User: The target is flagellar protein FlhE from Enterobacterales.

Target sequence: MKRRVMAILALLPLMAQANDGAWSASARGPALSNAGVQASSQPLTASEKINGTMTLVYWRYELNGPAPAGLQARLCSSQRCVPLEGASGATRGLTNVSADEPLRFIFGVEGSGQLKRVLRVLNADVMVNYRGAQ

Starting antibody Fv, numbered sequentially along each chain: VH: EVQLVQSGAEVKKPGESLKISCKGSGYTFTDYYMGWVRQMPGEGLEWLGIINPLFLGTKYSPSFQGQVTISVDKSINTAYLHWSSLKASDTAMYFCARDSGLPFLSGRGGVLLGPWGQGTLVTVSS VL: EIQMTQSPSTLSASVGDRVTITCRASQSISNYLAWYQQKPGKAPKLLIYKASTLQSGVPSRFSASGSGTEFTLTISGLQPDDFATYYCQQYYSSPTAFGQGTKVEIK

Computed backbone of the complex, before any changes:
């Protein structure tokens, strides 16, 4: 049978130097009983140190029922927050944040007083793409 | 650069209303709590309360509950401290101060203050 | 409410001196304690948070320690710029509270 040994692989000494990558994390979300206050997820962190900066971040969260009227959600680093529309999506609003910086989801409803029903965020997930440091 | 710029000094009479302002710039206004601190002449710092500028909830020091109102206008990145009827004992310097943004909070409602406004002197005299 | 007590209320010192200011909480606040510097007619400036961590841009002659109920701020080699009033603040729980202040004056 034919053995076509091509030297196509002869120039791969630097193919493994890509610094780009991704990390994922999940956390249980918070419960919210009152308007006017914010509720935060536990921090979502990379499992190891990463030298680089965030690019495109995918996110999602799950609620224990229909979203209350006026629910607002944000995904935050220590530097800034981005607003989230709906229960899942992608954002470039954290571009150039340090790649392994912890992220948190923030939830709230504008106003005051008790919510008609306690809002529970069952799960909160991110997948963070990053570009390696130069 | 983060800046908090407060409205100018006020001279008022007892019974008059007053609303002083604090305009934030150089950051996303709704990302940080905004607090107010009073300093009576020759005295120390007293905590008045905070507002969440995104969700608009307030929390007051018990000593000031019902005596002042904290509010924001998100569209112009401005927080307010409001008296419906001033008293002579309201004479003081009033500072706005933003939460520091540092992540090491206890989760028990304490606030670490970072940037401060320049202060607004309010004088109430009969 | 958590009460914060500073000592001394006033402290006279010379340039080059080492000064120590203490702050006591009425109950444990772990390490959720900040120190501020205020000059006359100016807003306070955050110096130290988390009991011992210097804020960015604060000179290394400032240091602080403590946890629980007892905290100290130390200025090693006092400079002319350091004559001011210093406040501690607990940020452990609501309502947040300040100490009454310590005025550091030139001798």
């Amino acid at each position: 049978m034919k053995r076509r040994v091509m030297a196509i692989l002869a120039l791969l000494p630097l193919m493994a130097q890509a610094n780009d990558g991704a990390w994922s994390a999940s956390a249980r979300g918070p419960a919210l009983s009152n308007a006017g206050v914010q509720a935060s997820s536990q921090p979502l962190t990379a499992s190891e140190k990463i030298n680089g900066t965030m690019t495109l971040v995918y996110w999602r969260y799950e609620l224990n029922g229909p979203a209350p009227a006026g629910l607002q959600a944000r995904l935050c680093s220590s530097q800034r927050c981005v607003p989230l529309e709906g229960a899942s999506g992608a954002t470039r609003g954290l571009t150039n944040v340090s790649a392994d910086e912890p992220l948190r989801f923030i939830f709230g409803v504008e106003g005051s007083g008790q919510l008609k029903r306690v809002l529970r965020v069952l799960n909160a997930d991110v997948m963070v793409n990053y570009r390696g440091a130069q | 650069e983060v800046q908090l710029v407060q409205s100018g000094a006020e001279v008022k009479k007892p019974g008059e209303s007053l609303k002083i302002s604090c305009k934030g710039s150089g950051y996303t206004f709704t990302d940080y709590y905004m607090g107010w601190v009073r300093q009576m002449p020759g005295e120390g710092l007293e905590w008045l309360g905070i507002i969440n500028p995104l969700f608009l909830g307030t929390k007051y020091s018990p000593s000031f509950q019902g005596q002042v109102t904290i509010s924001v206008d998100k569209s112009i990145n401005t927080a307010y401290l409001h008296w419906s009827s001033l008293k002579a004992s309201d004479t003081a310097m009033y500072f706005c101060a933003r939460d520091s943004g540092l992540p090491f909070l206890s989760g028990r409602g304490g606030v670490l203050l970072g940037p401060w406004g320049q202060g607004t002197l309010v004088t109430v005299s009969s | 409410e958590i009460q914060m007590t500073q000592s001394p209320s006033t402290l006279s010192a010379s340039v080059g001196d080492r000064v120590t200011i203490t702050c006591r909480a009425s109950q444990s606040i772990s390490n959720y304690l900040a120190w501020y510097q205020q000059k006359p007619g100016k807003a306070p400036k955050l110096l130290i948070y988390k009991a011992s961590t210097l804020q960015s841009g604060v000179p290394s002659r400032f240091s602080a320690s403590g946890s629980g109920t007892e905290f100290t701020l130390t200025i090693s080699g006092l400079q002319p710029d350091d004559f001011a009033t210093y406040y501690c603040q607990q940020y452990y729980s609501s309502p947040t509270a300040f100490g009454q202040g310590t005025k550091v004056e030139i001798k």

Advisor: All structures and binding effects here are computed predictions, not measurements.

User: What does heavy P103G+F104W do as a first step?

Advisor: Neither Pro103 nor Phe104, in CDR-H3, steadily touches the target. The modelled interaction gets weaker. No reliable pose emerges, so contacts cannot explain why.

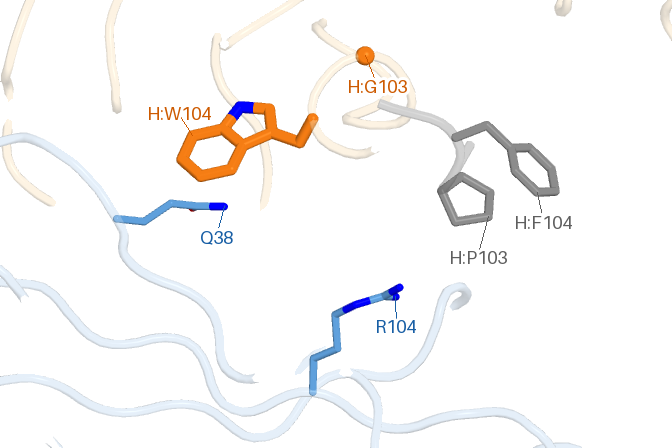
Heavy P103G+F104W laid onto the earlier pose near target Gln38 and Arg104, with old side chains gray, new ones orange and target residues blue. These views use one predicted model apiece and draw its polar contacts as dashes; the description keeps to bonds found in a majority of the models.

User: What about heavy L54H+F55V, in CDR-H2?

Advisor: Heavy Leu54 rests against target Arg74. Heavy Phe55 lies against target Gly36, Gln38, Gln72 and Phe107 through Glu110, with a backbone hydrogen bond to Gly111. Predicted affinity is lower, and the variant's placement is uncertain. Valine may be too small for that broad patch, though the histidine could also be responsible.

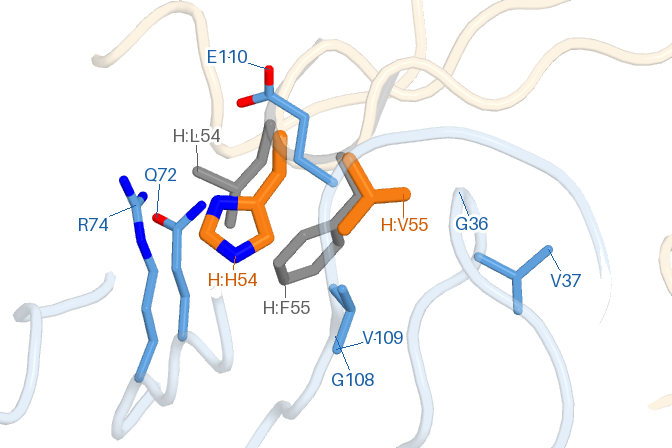
Heavy L54H+F55V overlaid on the earlier pose beside target Gly36, Gln72, Arg74 and Glu110.

User: And heavy F55E+L56F?

Advisor: Heavy Phe55 covers that patch, while its neighbor Leu56 leans on target Glu110. The pair underperforms in silico and yields no dependable pose. Putting a negative charge near Glu110, in place of a nonpolar ring, is a plausible cost.

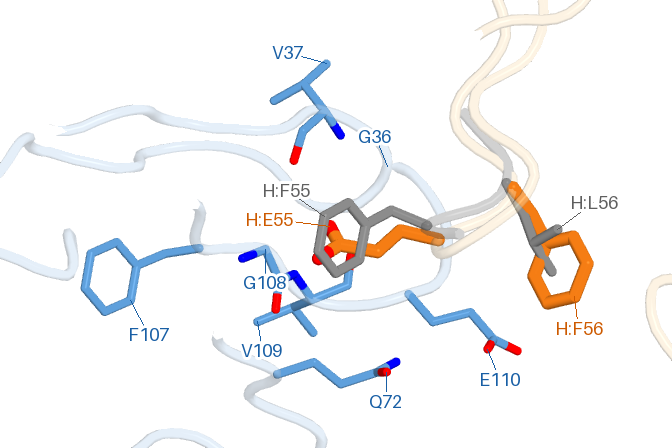
Heavy F55E+L56F on the earlier pose, near target Gln72, Phe107 and Glu110.

User: How does heavy P103G+F104W+L105G fare?

Advisor: None of the original residues, Leu105 included, holds a steady target contact. This change is expected to hurt. The binding geometry is unresolved, but the added glycines might leave CDR-H3 too flexible.

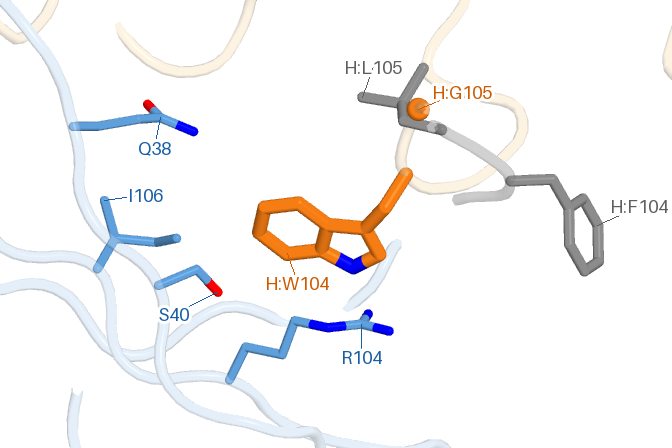
Heavy F104W+L105G on the earlier pose, with target Gln38, Ser40, Arg104 and Ile106.

User: What happens with heavy F55G+G101A?

Advisor: Heavy Phe55 is the main CDR-H2 contact, whereas heavy Gly101 only grazes target Ser78. The modelled interaction gets weaker, with no trustworthy pose. Removing the whole aromatic side chain probably matters most, although its effect is not isolated.

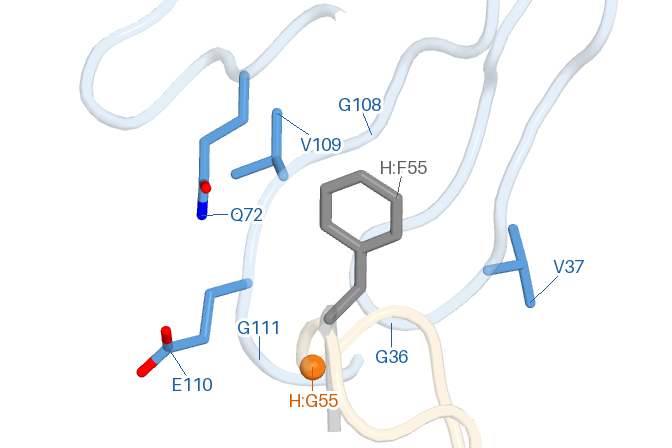
Heavy F55G on the earlier pose, among target Gly36, Val37, Gln72 and Gly108 through Gly111.

User: And heavy Y32V+L54W+L56I?

Advisor: Heavy Tyr32, in CDR-H1, brushes target Gln79, while heavy Leu54 and Leu56 meet target Arg74 and Glu110, respectively. Predicted affinity is lower, so the starting design remains the incumbent. Without a settled pose, crowding by the tryptophan is only a guess.

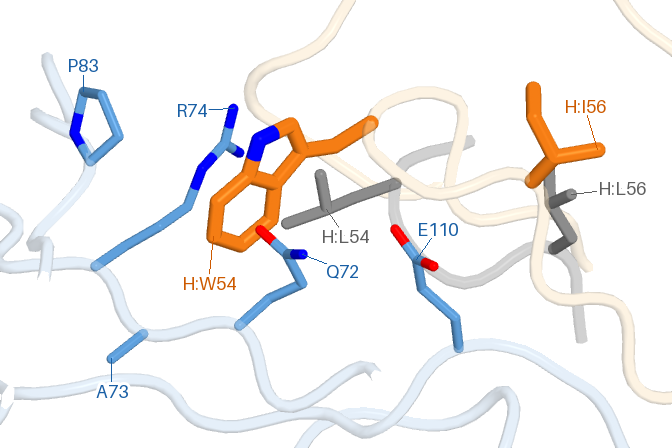
Heavy L54W+L56I near target Gln72, Arg74, Pro83 and Glu110.

User: What does heavy F104W+L105G+G107D do?

Advisor: Heavy Phe104, Leu105 and Gly107 all lack steady contacts. The variant outperforms in silico by a wide margin and becomes the incumbent.

Heavy Trp104 now nestles against target Cys76, Ser77, Arg104 and Ile106, and its backbone hydrogen-bonds to Gln38. Heavy Gly105 skims target Gln38, and heavy Asp107 skims target Ser40 and Arg104. The unchanged heavy Pro103 gains contact with target Ser78 and Cys81.

The broad indole seems to suit this surface, but tryptophan also appears in the earlier losing variants that carry P103G. Keeping the proline, adding the aspartate, or both may let the loop present it well.

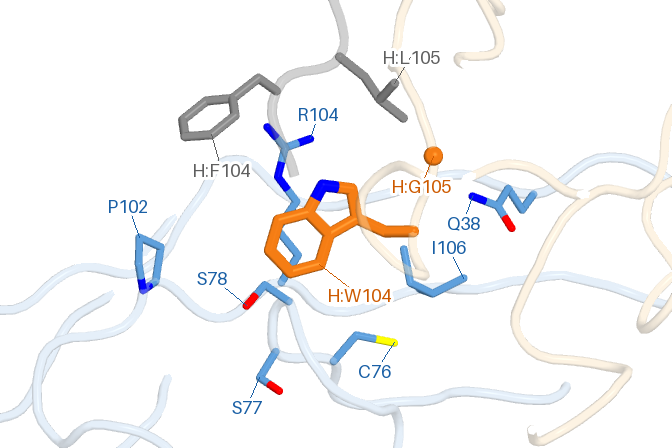
Heavy F104W+L105G, with the old binder laid onto the new pose, near target Gln38, Cys76, Ser77, Arg104 and Ile106.

User: From there, what about heavy Y33S+L102T?

Advisor: Heavy Tyr33 sits against target Gln38, and heavy Leu102 against target Ser78. Predicted affinity is much higher, and both changes carry forward.

Heavy Ser33 makes no steady contact, while heavy Thr102 stays against Ser78. Heavy Phe55 now reaches target Ile106, and the backbone of heavy Pro103 hydrogen-bonds to Gln38. Removing the tyrosine may make room for CDR-H3, and threonine may better suit the polar Ser78, but this step cannot divide the credit.

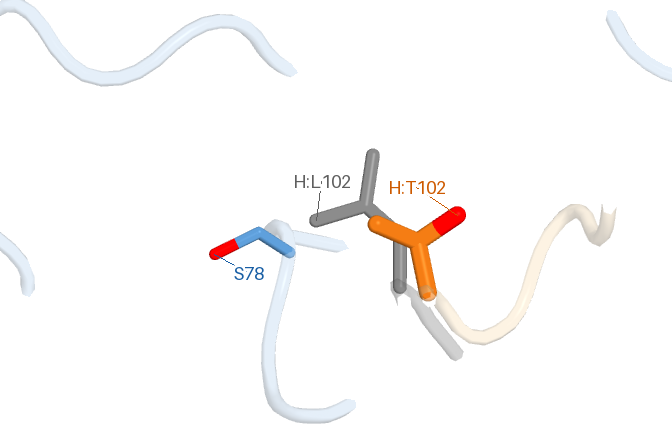
Heavy L102T beside target Ser78.

User: How about heavy D31Y+L56Y+P103M?

Advisor: Heavy Asp31 forms a salt bridge with target Arg74, touches Cys81 and hydrogen-bonds to its backbone. Heavy Leu56 meets target Glu110. Heavy Pro103, besides bonding to Gln38, fits against target Cys76, Ser78, Gln79 and Cys81. The modelled interaction gets far weaker, and the variant cannot be placed reliably. Losing the charge pair and the proline's rigid ring could both contribute.

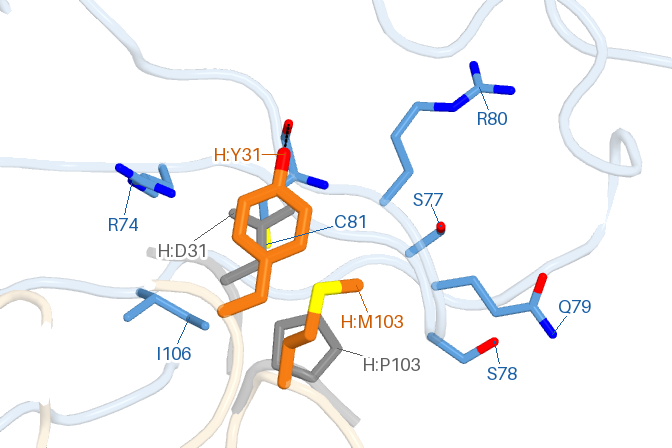
Heavy D31Y+P103M near target Arg74, Ser78, Gln79 and Cys81.

User: And heavy T102L+P103G?

Advisor: Heavy Thr102 touches target Ser78, and heavy Pro103 sits against the same loop. This change is expected to hurt badly, and no clear pose results. The leucine undoes part of an earlier gain, while glycine probably sacrifices both packing and stiffness.

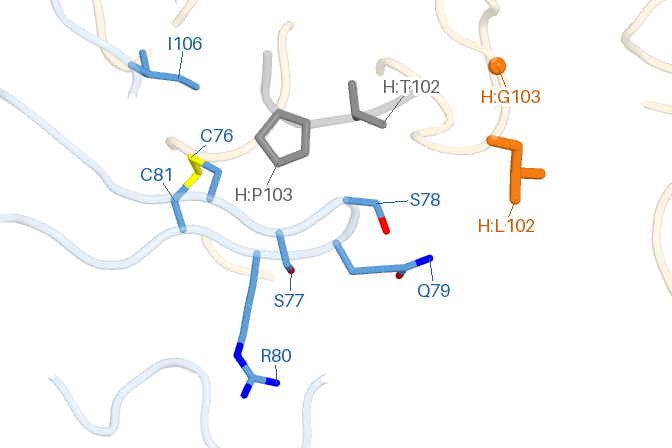
Heavy T102L+P103G on the earlier pose, alongside target Cys76 through Cys81 and Ile106.

User: What comes of heavy S33Y+P103G together with light T96W?

Advisor: Heavy Ser33 and light Thr96, in CDR-L3, have no steady contacts, while heavy Pro103 engages target Gln38 and the Ser78 loop. The variant underperforms the incumbent in silico.

Heavy Tyr33 only brushes Gln38, heavy Gly103 grazes target Cys76, Cys81 and Ile106, and light Trp96 finds no steady partner. Heavy Asp31 loses its hold on Cys81, and heavy Tyr32 loses a hydrogen bond to the target Gln79 backbone. New bonds to Gln38 from heavy Asp107 and the heavy Thr102 backbone do not compensate, nor does heavy Trp104 reaching target Pro102. The proline may help seat neighboring CDR-H1 too, though the restored tyrosine could also disturb it.

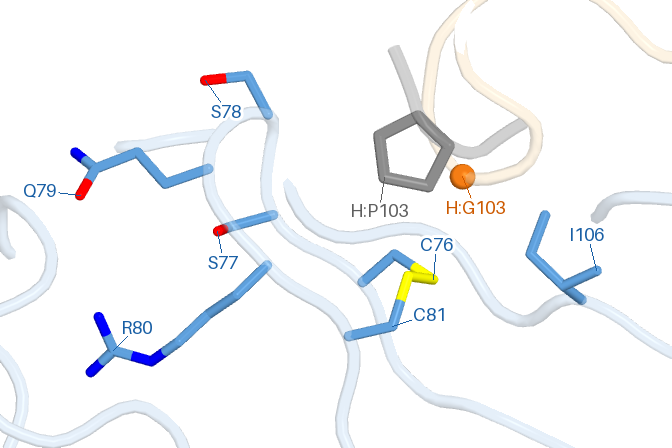
Heavy P103G facing target Cys76 through Cys81 and Ile106.

User: What about heavy S33Y+R108Y?

Advisor: Neither heavy Ser33 nor heavy Arg108 steadily touches the target. Predicted affinity is lower. Heavy Tyr33 again presses on target Gln38, and heavy Tyr108 makes no lasting contact. Heavy Trp104 loses its backbone bond to Gln38, and heavy Phe55 loses target Ile106. This fits the idea that a bulky residue at heavy 33 competes with better contacts, although an effect from heavy 108 remains possible.

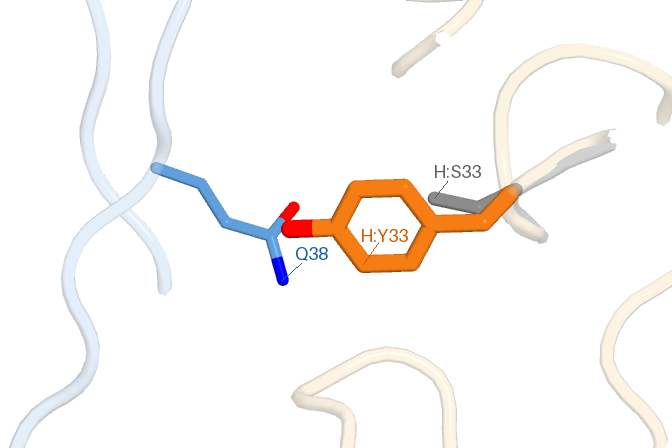
Heavy S33Y next to target Gln38.

User: How does heavy Y32E+G57L+W104R do?

Advisor: Heavy Tyr32 bonds to the target Gln79 backbone, and heavy Gly57 shares a backbone hydrogen bond with target Gly36. Heavy Trp104 bonds to target Gln38 and covers Cys76 through Ser78, Arg104 and Ile106. The variant underperforms severely in silico, without a credible pose. The new arginine may be repelled by target Arg104, and leucine may distort the CDR-H2 backbone, but the changes cannot be separated.

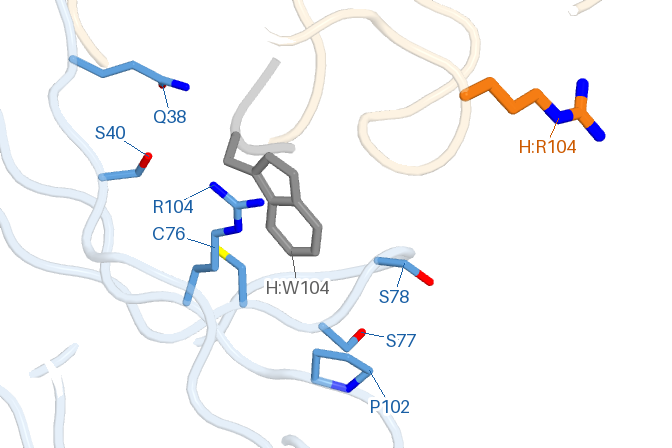
Heavy W104R on the earlier pose, near target Gln38, Cys76, Ser77 and Arg104.

User: And heavy D31S+L54V?

Advisor: Both original residues meet target Arg74, Asp31 by a salt bridge and Leu54 by packing, and heavy Asp31 also holds target Cys81. The modelled interaction gets much weaker.

Heavy Ser31 keeps the bond to the Cys81 backbone but loses the packing there and the salt bridge. Heavy Val54 still touches Arg74, the heavy Thr30 backbone gains a bond to it, and heavy Phe55 loses target Val109. The missing charge pair is the likeliest cause, though the smaller valine may contribute.

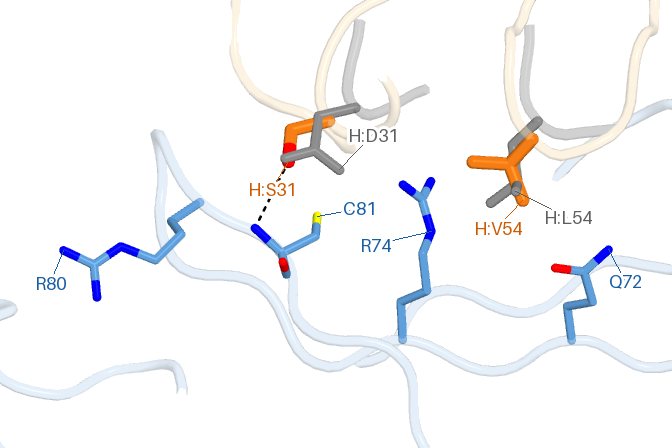
Heavy D31S+L54V with target Gln72, Arg74, Arg80 and Cys81.

User: What does heavy F55I+T102S do?

Advisor: Heavy Phe55 covers target Gly36, Gln38, Gln72 and Ile106 through Val109 and bonds to Gly111, while heavy Thr102 meets target Ser78. Predicted affinity is about the same, so the incumbent stays.

Heavy Ile55 keeps the backbone bond and most of the patch, trading target Ile106 and Phe107 for Val37 and Glu110. Heavy Ser102 stays against Ser78 and hydrogen-bonds to its backbone. Heavy Leu54 gains target Gln72, while heavy Gly57 loses its bond to target Gly36. A large nonpolar side chain may therefore suffice at heavy 55, unless the serine is masking a loss.

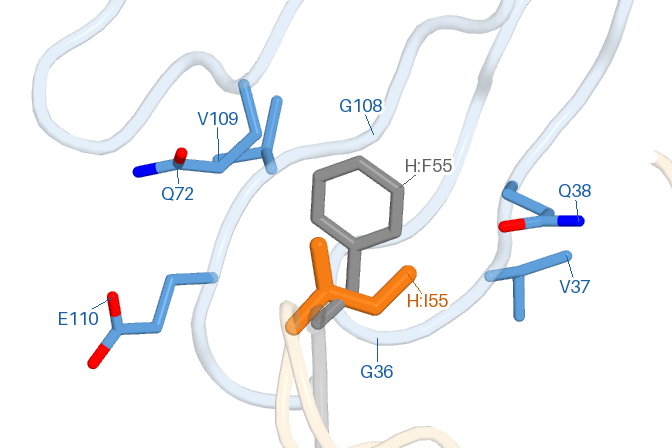
Heavy F55I among target Gly36 through Gln38, Gln72 and Gly108 through Glu110.

User: Which design is best overall, and what does this target want?

Advisor: The best carries heavy Y33S+L102T+F104W+L105G+G107D and an unchanged light chain. Its predicted affinity is far higher than the starting design's, and its interface is modelled with confidence.

Final sequence: VH: EVQLVQSGAEVKKPGESLKISCKGSGYTFTDYSMGWVRQMPGEGLEWLGIINPLFLGTKYSPSFQGQVTISVDKSINTAYLHWSSLKASDTAMYFCARDSGTPWGSDRGGVLLGPWGQGTLVTVSS VL: EIQMTQSPSTLSASVGDRVTITCRASQSISNYLAWYQQKPGKAPKLLIYKASTLQSGVPSRFSASGSGTEFTLTISGLQPDDFATYYCQQYYSSPTAFGQGTKVEIK

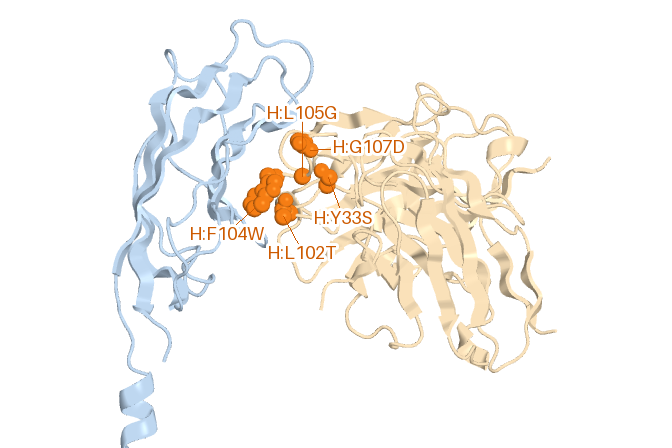
The whole final complex, with the target pale blue, the binder pale orange and side chains that differ from the start as orange spheres.

The predictions favor an interface carried by the heavy chain. In CDR-H1, they favor an acidic residue at 31 facing target Arg74, Tyr32 bonding to the target Gln79 backbone, and a small residue at 33 leaving room around target Gln38. In CDR-H2, they favor a large hydrophobic side chain at 55, flanked by leucines, with heavy Asn52 bonding to Gln38 and heavy Gly57 to target Gly36. Heavy framework Lys74 pairs with target Glu110.

In CDR-H3, they favor a small polar residue at 102, proline at 103 and tryptophan at 104, together covering the target's Ser78 loop and offering backbone hydrogen bonds to Gln38. Heavy Gly105 and Asp107 accompany that arrangement, with uncertain individual value.

Since every change comes in a combination, the cautions are inferences: avoid removing the charge at heavy 31, restoring bulk at 33, making 55 small or acidic, replacing the proline at 103, or putting a positive charge at 104.